The target is an ArsR family transcriptional regulator from Gammaproteobacteria.

Target sequence: MSLNPTDLFNLLADETRLRSLLLMQAEGELCVCELTHALEMSQPKVSRHLAALRHYQVVRTRRESNWIYYRLSPELPEWAAEILKTADRAASRTEPYTTDRGRLNTAPSRAECLDSA

Starting nanobody, numbered sequentially along the chain: AVQLQASGGGFVQPGGSLRLSCAASGFTISDYYMGWFRQAPGKEREFVSYISRFRGQPYYEDSVKGRFTISRDNSKNTVYLQMNSLRAEDTATYYCAADELGWMRSESYLYWGQGTQVTVSS

This is the structural model for those sequences.
């Protein structure tokens, strides 16, 4: 149940999960359709990776009306949050992460996020 | 040296408006989450709003949603909180804060400004 360092590093070793986390760190909260648009990946693929992140409590969900938003868990241990901040400093101005964030400017409206289960 | 300068507080009647400003120096505000917190006497400091560092996406505490608007002007390195339809329960000292992540807990923010008093009274 608790997150240990090996778990966190295993999660970060996947490019889809790292790109998803960096987008959430930049924006605060994102729904699945915003993530799929920014990453240019299918919703089933992105949803599987979000499920892994949620299982280890690295991210959590919030419902607002018909919307489900993902964000970094506010309960992350300080050591884990510092690792994620460090990863962001190393990556945020390099590709593919710069282009990922740019795509959010053309992301679908919030209404289109209702297609997620 | 990093500094945050909050201003714009004052006395206002219920239903009135105020705009708070938070001028930053020593860092670029678009690289950080910029947030507003408030503290009434005898209460814990509570989250009001933040604006994200990339697209400037706002987030609001439920009790202020629809009445308060957070915004920023990157050319002036300044964040604003437009407060409309003010109520007596909005009376508090308002603080601006900055951190690399968007927290709703005051203890997690790295940089803080001094407070500016907002008093809503007849």
């Amino acid at each position: 149940m608790s997150l240990n360092p090996t778990d966190l590093f295993n999660l970060l070793a996947d490019e889809t999960r790292l790109r998803s986390l960096l987008l959430m760190q930049a924006e605060g909260e994102l729904c699945v359709c915003e993530l799929t648009h920014a990453l240019e990946m299918s919703q089933p693929k992105v949803s599987r990776h979000l499920a892994a992140l949620r299982h280890y409590q690295v991210v959590r969900t919030r419902r607002e009306s018909n919307w489900i938003y993902y964000r970094l868990s506010p309960e992350l241990p300080e050591w884990a949050a510092e690792i994620l901040k460090t990863a962001d400093r190393a990556a945020s101005r390099t590709e593919p992460y710069t282009t990922d964030r740019g795509r959010l400017n053309t992301a679908p409206s919030r209404a289109e996020c209702l297609d997620s289960a | 040296a990093v500094q945050l300068q909050a201003s714009g507080g004052g006395f206002v009647q219920p239903g009135g408006s105020l705009r708070l400003s938070c001028a930053a120096s020593g860092f670029t505000i678009s690289d950080y989450y910029m947030g507003w917190f408030r503290q009434a006497p005898g209460k814990e400091r509570e989250f009001v709003s933040y604006i994200s560092r990339f697209r400037g996406q706002p987030y609001y505490e439920d009790s202020v949603k629809g009445r308060f608007t957070i915004s920023r002007d990157n050319s002036k390195n300044t964040v604003y909180l437009q407060m409309n339809s003010l109520r007596a329960e909005d009376t508090a000292t308002y603080y601006c804060a900055a951190d690399e992540l968007g927290w709703m807990r005051s203890e997690s923010y790295l940089y803080w400004g001094q407070g500016t008093q907002v008093t809503v009274s007849s």

Every structure and binding outcome here was computed, and none was measured in an experiment.

## Design 1: D99I

It was through D99I that the binder was first modified, and its predicted affinity for the target fell. Asp99, in CDR3, had formed a salt bridge with the target's Lys85. Isoleucine has no charge to offer a lysine, which may explain the loss, although no reliable pose emerged to show it. The starting design remained the running best.

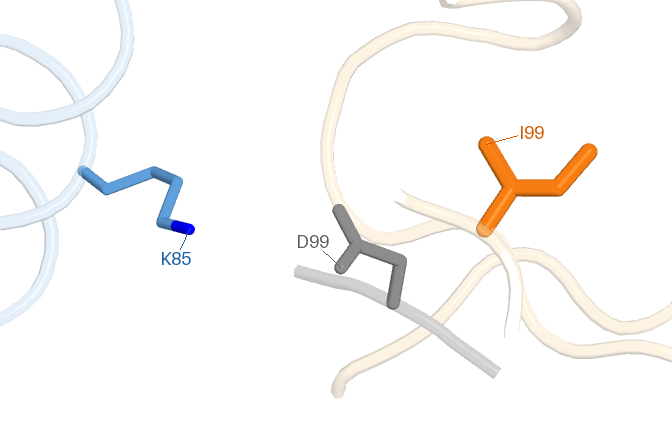
D99I beside target Lys85, with the old side chain in gray, the new one in orange and the target in blue. These views use one predicted model apiece and draw its polar contacts as dashes; the discussion ignores those that don't recur across predictions.

## Design 2: F54S

Variant F54S, modelled against the target, showed essentially no change in affinity. In CDR2, Phe54 had rested against the target's Glu27 and Arg101. Serine instead touched target Ala26, made a backbone-to-backbone hydrogen bond with it, and hydrogen-bonded to Glu27. These polar contacts seem to have made up for the missing ring, but the mutation was not kept.

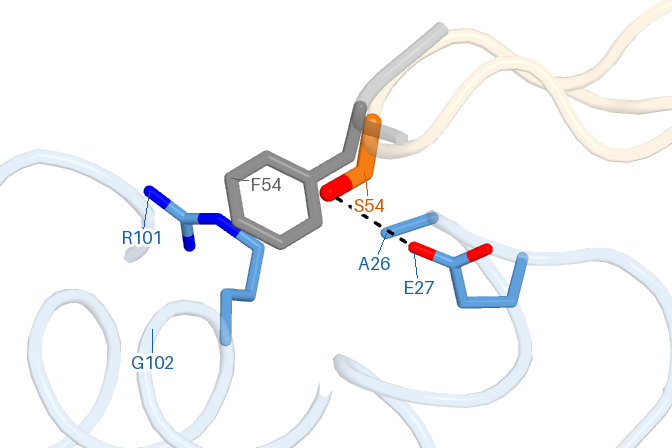
F54S with target Ala26, Glu27 and Arg101.

## Design 3: L101I

As for L101I, this binder was predicted to hold the target more tightly. Leu101, in CDR3, had lain against the target's Gln25, Leu72 and Lys85. Isoleucine kept all three and reached Ala81 as well. The two side chains are equal in size and both hydrophobic, so the benefit probably came from shape, with isoleucine branching closer to the backbone.

Elsewhere, the binder's Tyr33 and Glu100 gained packing against target Ala26 and Lys85, respectively. This design became the running best.

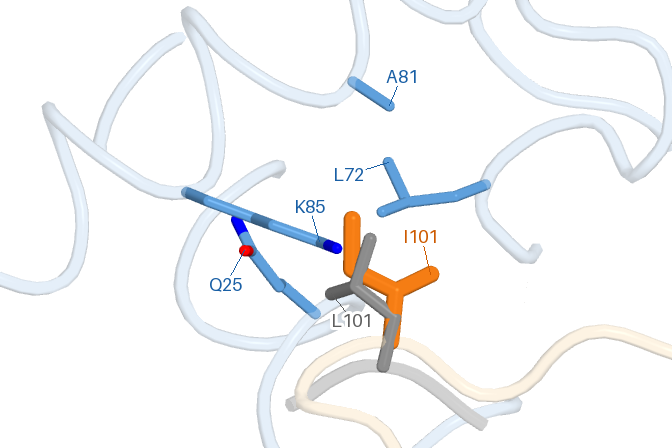
L101I among target Gln25, Leu72, Ala81 and Lys85.

## Design 4: F54W and Q57R

Two CDR2 mutations, F54W and Q57R, modified the binder next, and its computed affinity rose. Trp54 kept the contacts that phenylalanine made in the running best, with target Ala26 and Arg101, and added Ser92. Gln57 had only grazed the target, whereas Arg57 formed a salt bridge with its Glu34 and a hydrogen bond to the backbone of its Glu29.

A long, positive side chain plausibly suited that acidic patch, but this comparison alone could not divide the credit. Both mutations were carried forward with L101I.

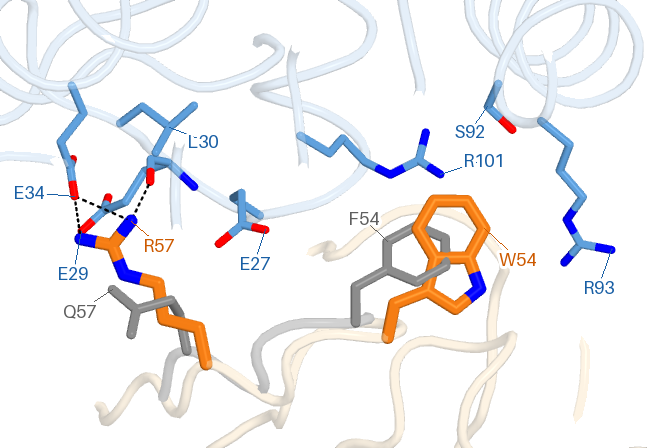
F54W and Q57R with target Glu29, Glu34, Ser92 and Arg101.

## Design 5: W54Y

Variant W54Y, assessed against the target, gave a predicted loss in affinity. Tyrosine still met target Ala26 and Arg101 but no longer reached Ser92, and the binder's neighbouring Arg55 lost its hydrogen bond to target Asn105. CDR3 picked up some contacts, apparently too little to compensate. Tryptophan's broader ring may have fitted this surface better, and it stayed.

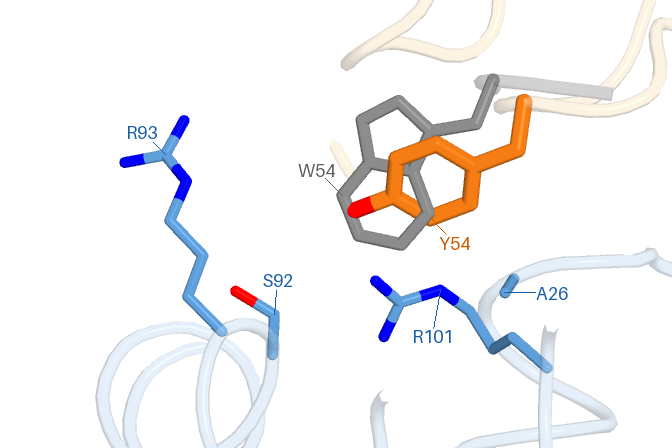
W54Y with target Ala26, Ser92 and Arg101.

## Design 6: Y33H and R53H

With Y33H and R53H, the binder was expected to hold the target more loosely. Tyr33, in CDR1, had hydrogen-bonded to the target backbone from Gln25 through Gly28, and histidine retained only the bond to Gln25. In CDR2, Arg53 had formed a salt bridge with target Asp88, while His53 simply leaned on Ala26.

Histidine is shorter than either residue and usually neutral, so either mutation could have been responsible. Neither was kept.

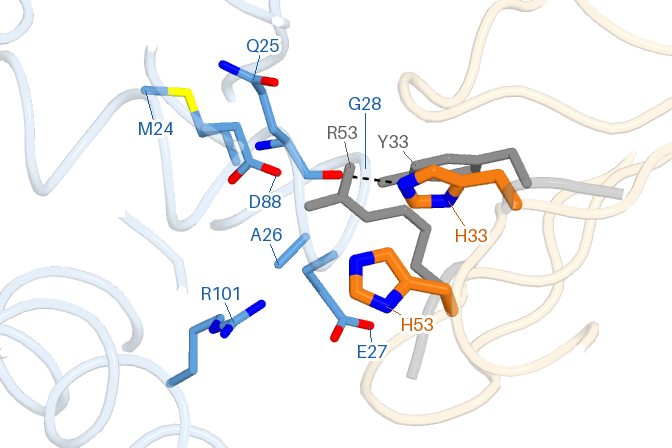
Y33H and R53H with target Gln25 through Gly28 and Asp88.

## Design 7: W54E

The binder was then altered through W54E, and its predicted affinity dropped. Glutamate formed a salt bridge with the target's Arg101 but gave up tryptophan's packing against that residue, Ala26 and Ser92. The binder's Arg57 also lost its hydrogen bond to target Glu29. The new charge pair probably did not repay those losses, and the running best stood.

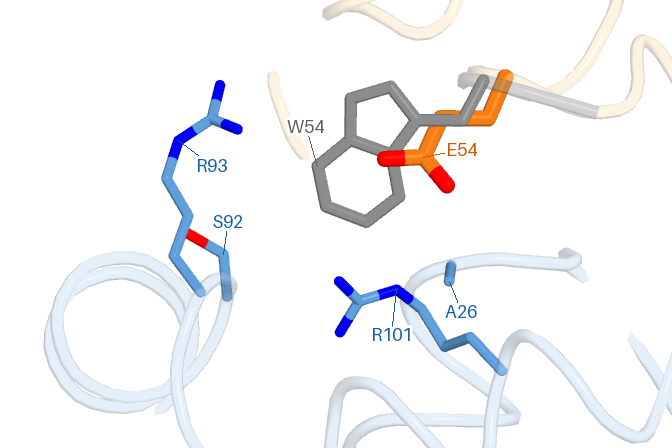
W54E near target Ala26, Ser92 and Arg101.

## Design 8: R53N

Variant R53N, modelled against the target, showed a large loss in affinity. Arg53 had paired with the target's Asp88, and asparagine has neither the charge nor the length to do the same. The variant could not be placed on the target with confidence, so the missing salt bridge was only a likely explanation. Arginine was retained.

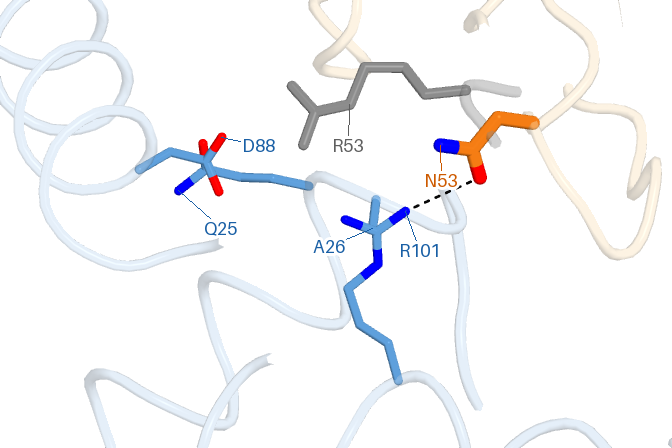
R53N with target Gln25, Ala26 and Asp88.

## Design 9: R57I

In the case of R57I, the prediction was looser binding. Arg57 had engaged the target's Glu34 and the backbone of Glu29, whereas isoleucine merely brushed Glu27. Nearby, the binder's Trp54 and Arg55 lost their respective contacts with target Ser92 and Asn105. This single mutation suggested that Arg57 mattered in its own right, and that a short hydrophobic side chain served the acidic patch poorly. It was discarded.

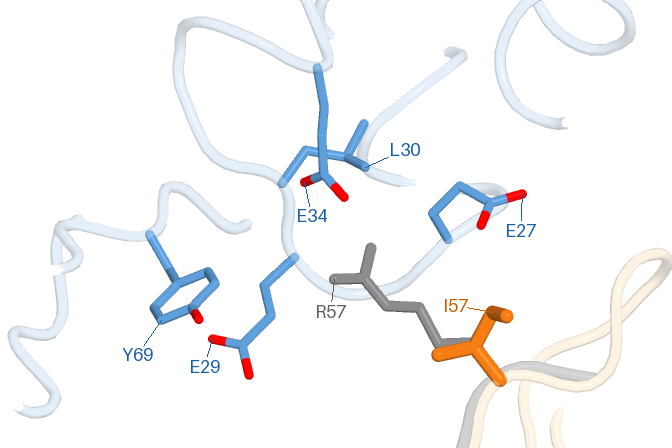
R57I with target Glu27, Glu29 and Glu34.

## Design 10: M104E

It was through M104E that CDR3 was modified next, and predicted affinity rose sharply. Met104 had lain against Arg71, on a strand of the target, and glutamate turned that contact into a salt bridge. Matching the arginine's charge was the likeliest source of the gain, perhaps helped by a new salt bridge between binder Arg57 and target Glu27.

The gain came even though binder Tyr50 lost its hydrogen bond to target Arg71, and binder Glu100 now sat near the like charge of target Asp88. M104E joined the running best.

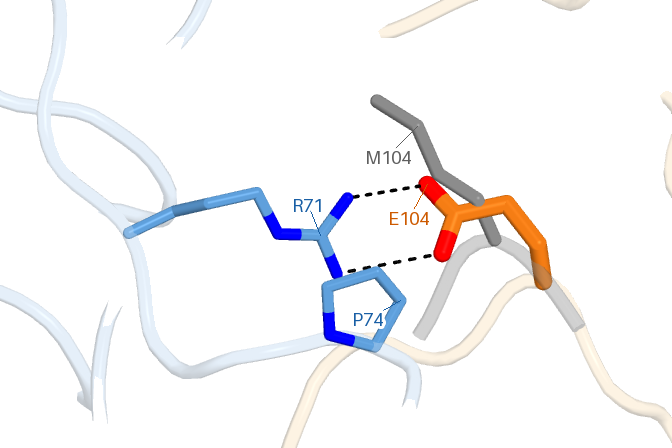
M104E beside target Arg71 and Pro74.

## Design 11: Y33F and R57K

The variant with Y33F and R57K showed no real change in computed affinity. Without the hydroxyl, Phe33 lost the hydrogen bonds to the backbone of target Gln25, Ala26 and Gly28, but it packed against all three. Lys57 still touched target Glu27 and bonded to the Glu29 backbone. It lacked arginine's salt bridges to Glu27 and Glu34, but also avoided a close approach to the target's positive Arg110.

Gains and losses may have cancelled, within each position or between them. The running best was unchanged.

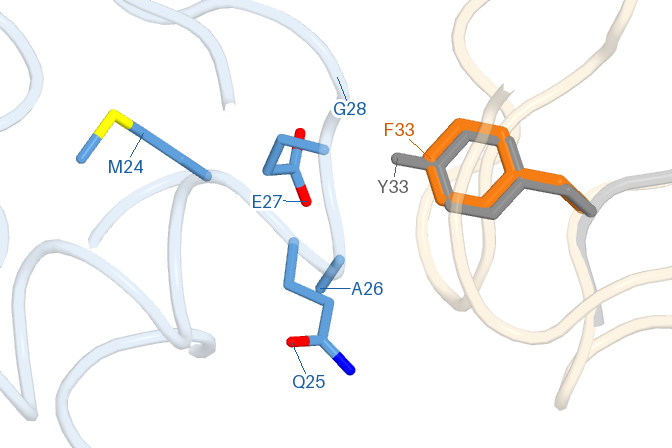
Y33F with target Gln25, Ala26, Glu27 and Gly28.

## Design 12: S52L and Y59N

As for S52L and Y59N, both in CDR2, this binder was predicted to bind far more loosely. Leu52 kept serine's contact with target Glu27 and added Gly28. Tyr59 had covered the target loop from Glu27 to Glu29 and hydrogen-bonded to its backbone, while Asn59 made no lasting contact.

Losing that cover probably hurt, and the bulkier leucine may have crowded the same loop. New CDR3 contacts did not rescue the design, and both mutations were dropped.

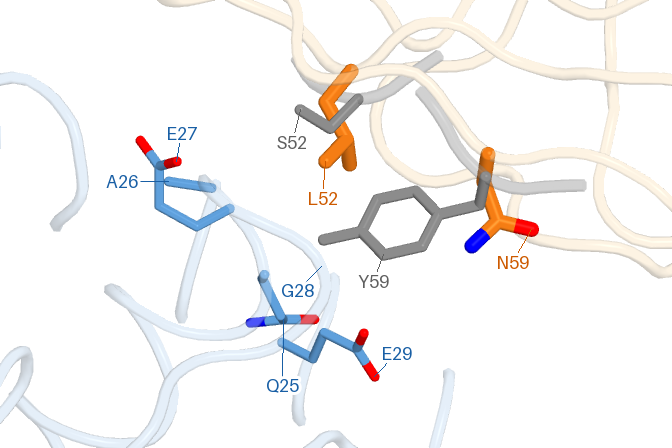
S52L and Y59N along target Glu27, Gly28 and Glu29.

## Design 13: R53N and W54Y

The binder was modified through R53N and W54Y together, and its modelled affinity fell. Asn53 scarcely reached the target, losing the salt bridge to Asp88 and a backbone hydrogen bond with Ala26. Tyr54 was well connected, adding packing against target Leu104 and hydrogen bonds to Ala26, Arg101 and Asn105.

The loss was milder than with R53N alone, so tyrosine may have compensated in part, although the running best had changed between those comparisons. The pair was not kept.

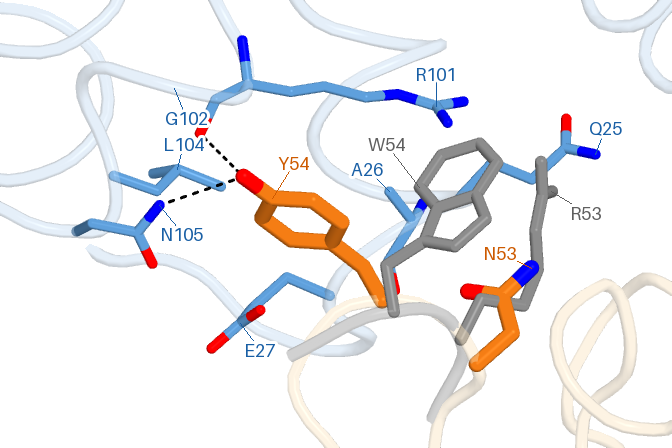
R53N and W54Y with target Ala26, Arg101, Leu104 and Asn105.

## Design 14: Y59N

Variant Y59N, taken alone, gave a predicted loss in affinity. Asparagine again failed to replace tyrosine's packing and hydrogen bonds along target Glu27 to Glu29, and little else changed. That pointed to a contribution from Tyr59 itself, which stayed in place. It also suggested that S52L had added to the larger loss when the two were combined.

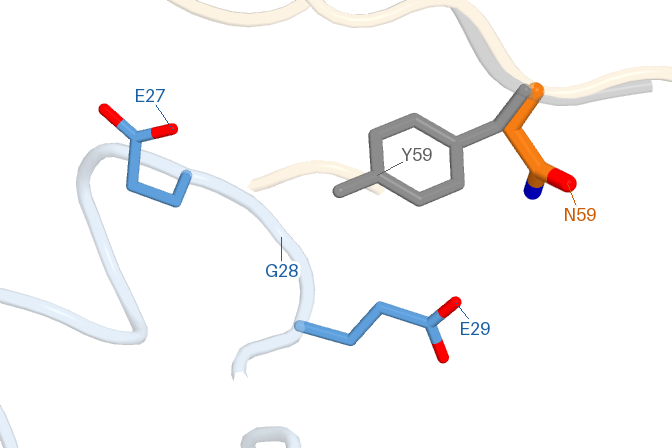
Y59N beside target Glu27, Gly28 and Glu29.

## Design 15: R53S

With R53S, the binder was expected to hold the target much more loosely. Serine hydrogen-bonded to the backbone of target Ala26, but the salt bridge to Asp88 was gone. The losses extended into CDR3, where Trp103 left target Leu76 and Ser108 released target Glu78. As with histidine and asparagine, a shorter side chain without a firm positive charge seemed a poor substitute, and Arg53 stayed.

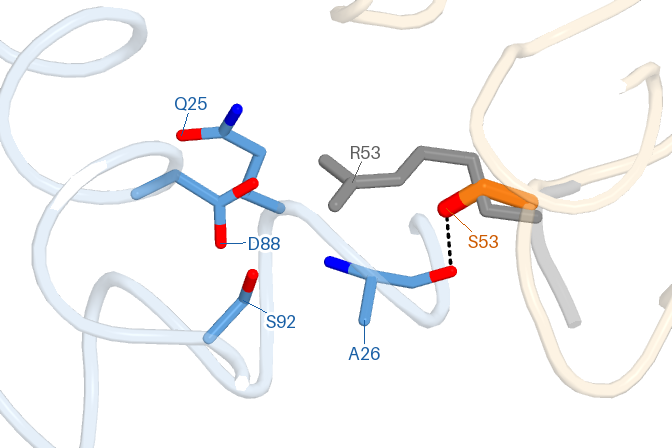
R53S with target Gln25, Ala26, Asp88 and Ser92.

## Design 16: W54F and I101F

It was through W54F and I101F that the binder was changed here, and its predicted affinity declined. Phe54 touched the same target residues as tryptophan, Ala26 and Arg101. The binder's Phe101 kept target Gln25, Leu72 and Lys85 but traded Ala81 for Leu84, while its Trp103 lost contact with target Leu76.

A ring at position 101 may have been too bulky, but these modest changes did not clearly explain the result or single out either mutation. Neither was carried forward.

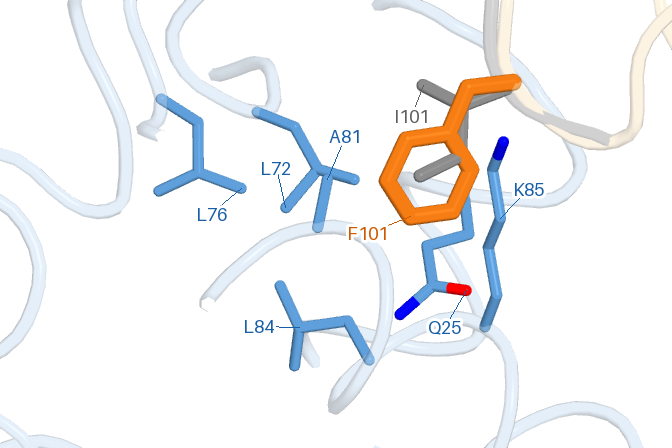
I101F among target Gln25, Leu72, Ala81, Leu84 and Lys85.

## What the predictions favored

The best design overall was design 10, which carried F54W, Q57R, L101I and M104E and was predicted to bind far better than the starting nanobody.

Final sequence: AVQLQASGGGFVQPGGSLRLSCAASGFTISDYYMGWFRQAPGKEREFVSYISRWRGRPYYEDSVKGRFTISRDNSKNTVYLQMNSLRAEDTATYYCAADEIGWERSESYLYWGQGTQVTVSS

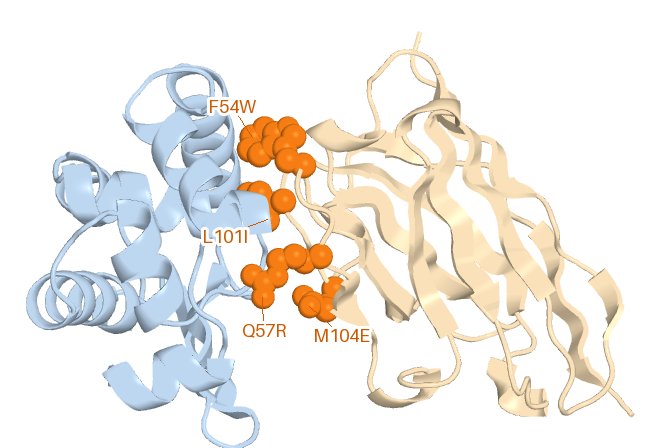
The whole final complex, with the target in pale blue, the binder in pale orange and the mutated side chains as orange spheres.

The predictions favored a binder that answered the target's charges in particular places. That meant arginine at 53 for target Asp88, glutamate at 104 for target Arg71, and aspartate at 99 for target Lys85. Position 57 suited a long, positive side chain near target Glu27, Glu29 and Glu34, with lysine tolerated alongside Y33F.

They also favored close packing. Tyrosine at 59 and a tyrosine or phenylalanine ring at 33 covered the target from Gln25 to Glu29, and isoleucine at 101 fitted against target Leu72 and Ala81. At 54, tryptophan outperformed tyrosine and glutamate, although serine's tie with phenylalanine suggested that size was not the whole story.

The changes to avoid, by these predictions, were shortening Arg53 above all, giving up the Tyr59 ring, and putting a hydrophobic residue in place of the charge at 57 or 99. Leu52, His33 and Phe101 were suspect too, but appeared only in pairs of mutations. A new salt bridge had to be weighed against what it displaced: glutamate was favored in place of the binder's Met104, and disfavored where it cost the broad packing of Trp54.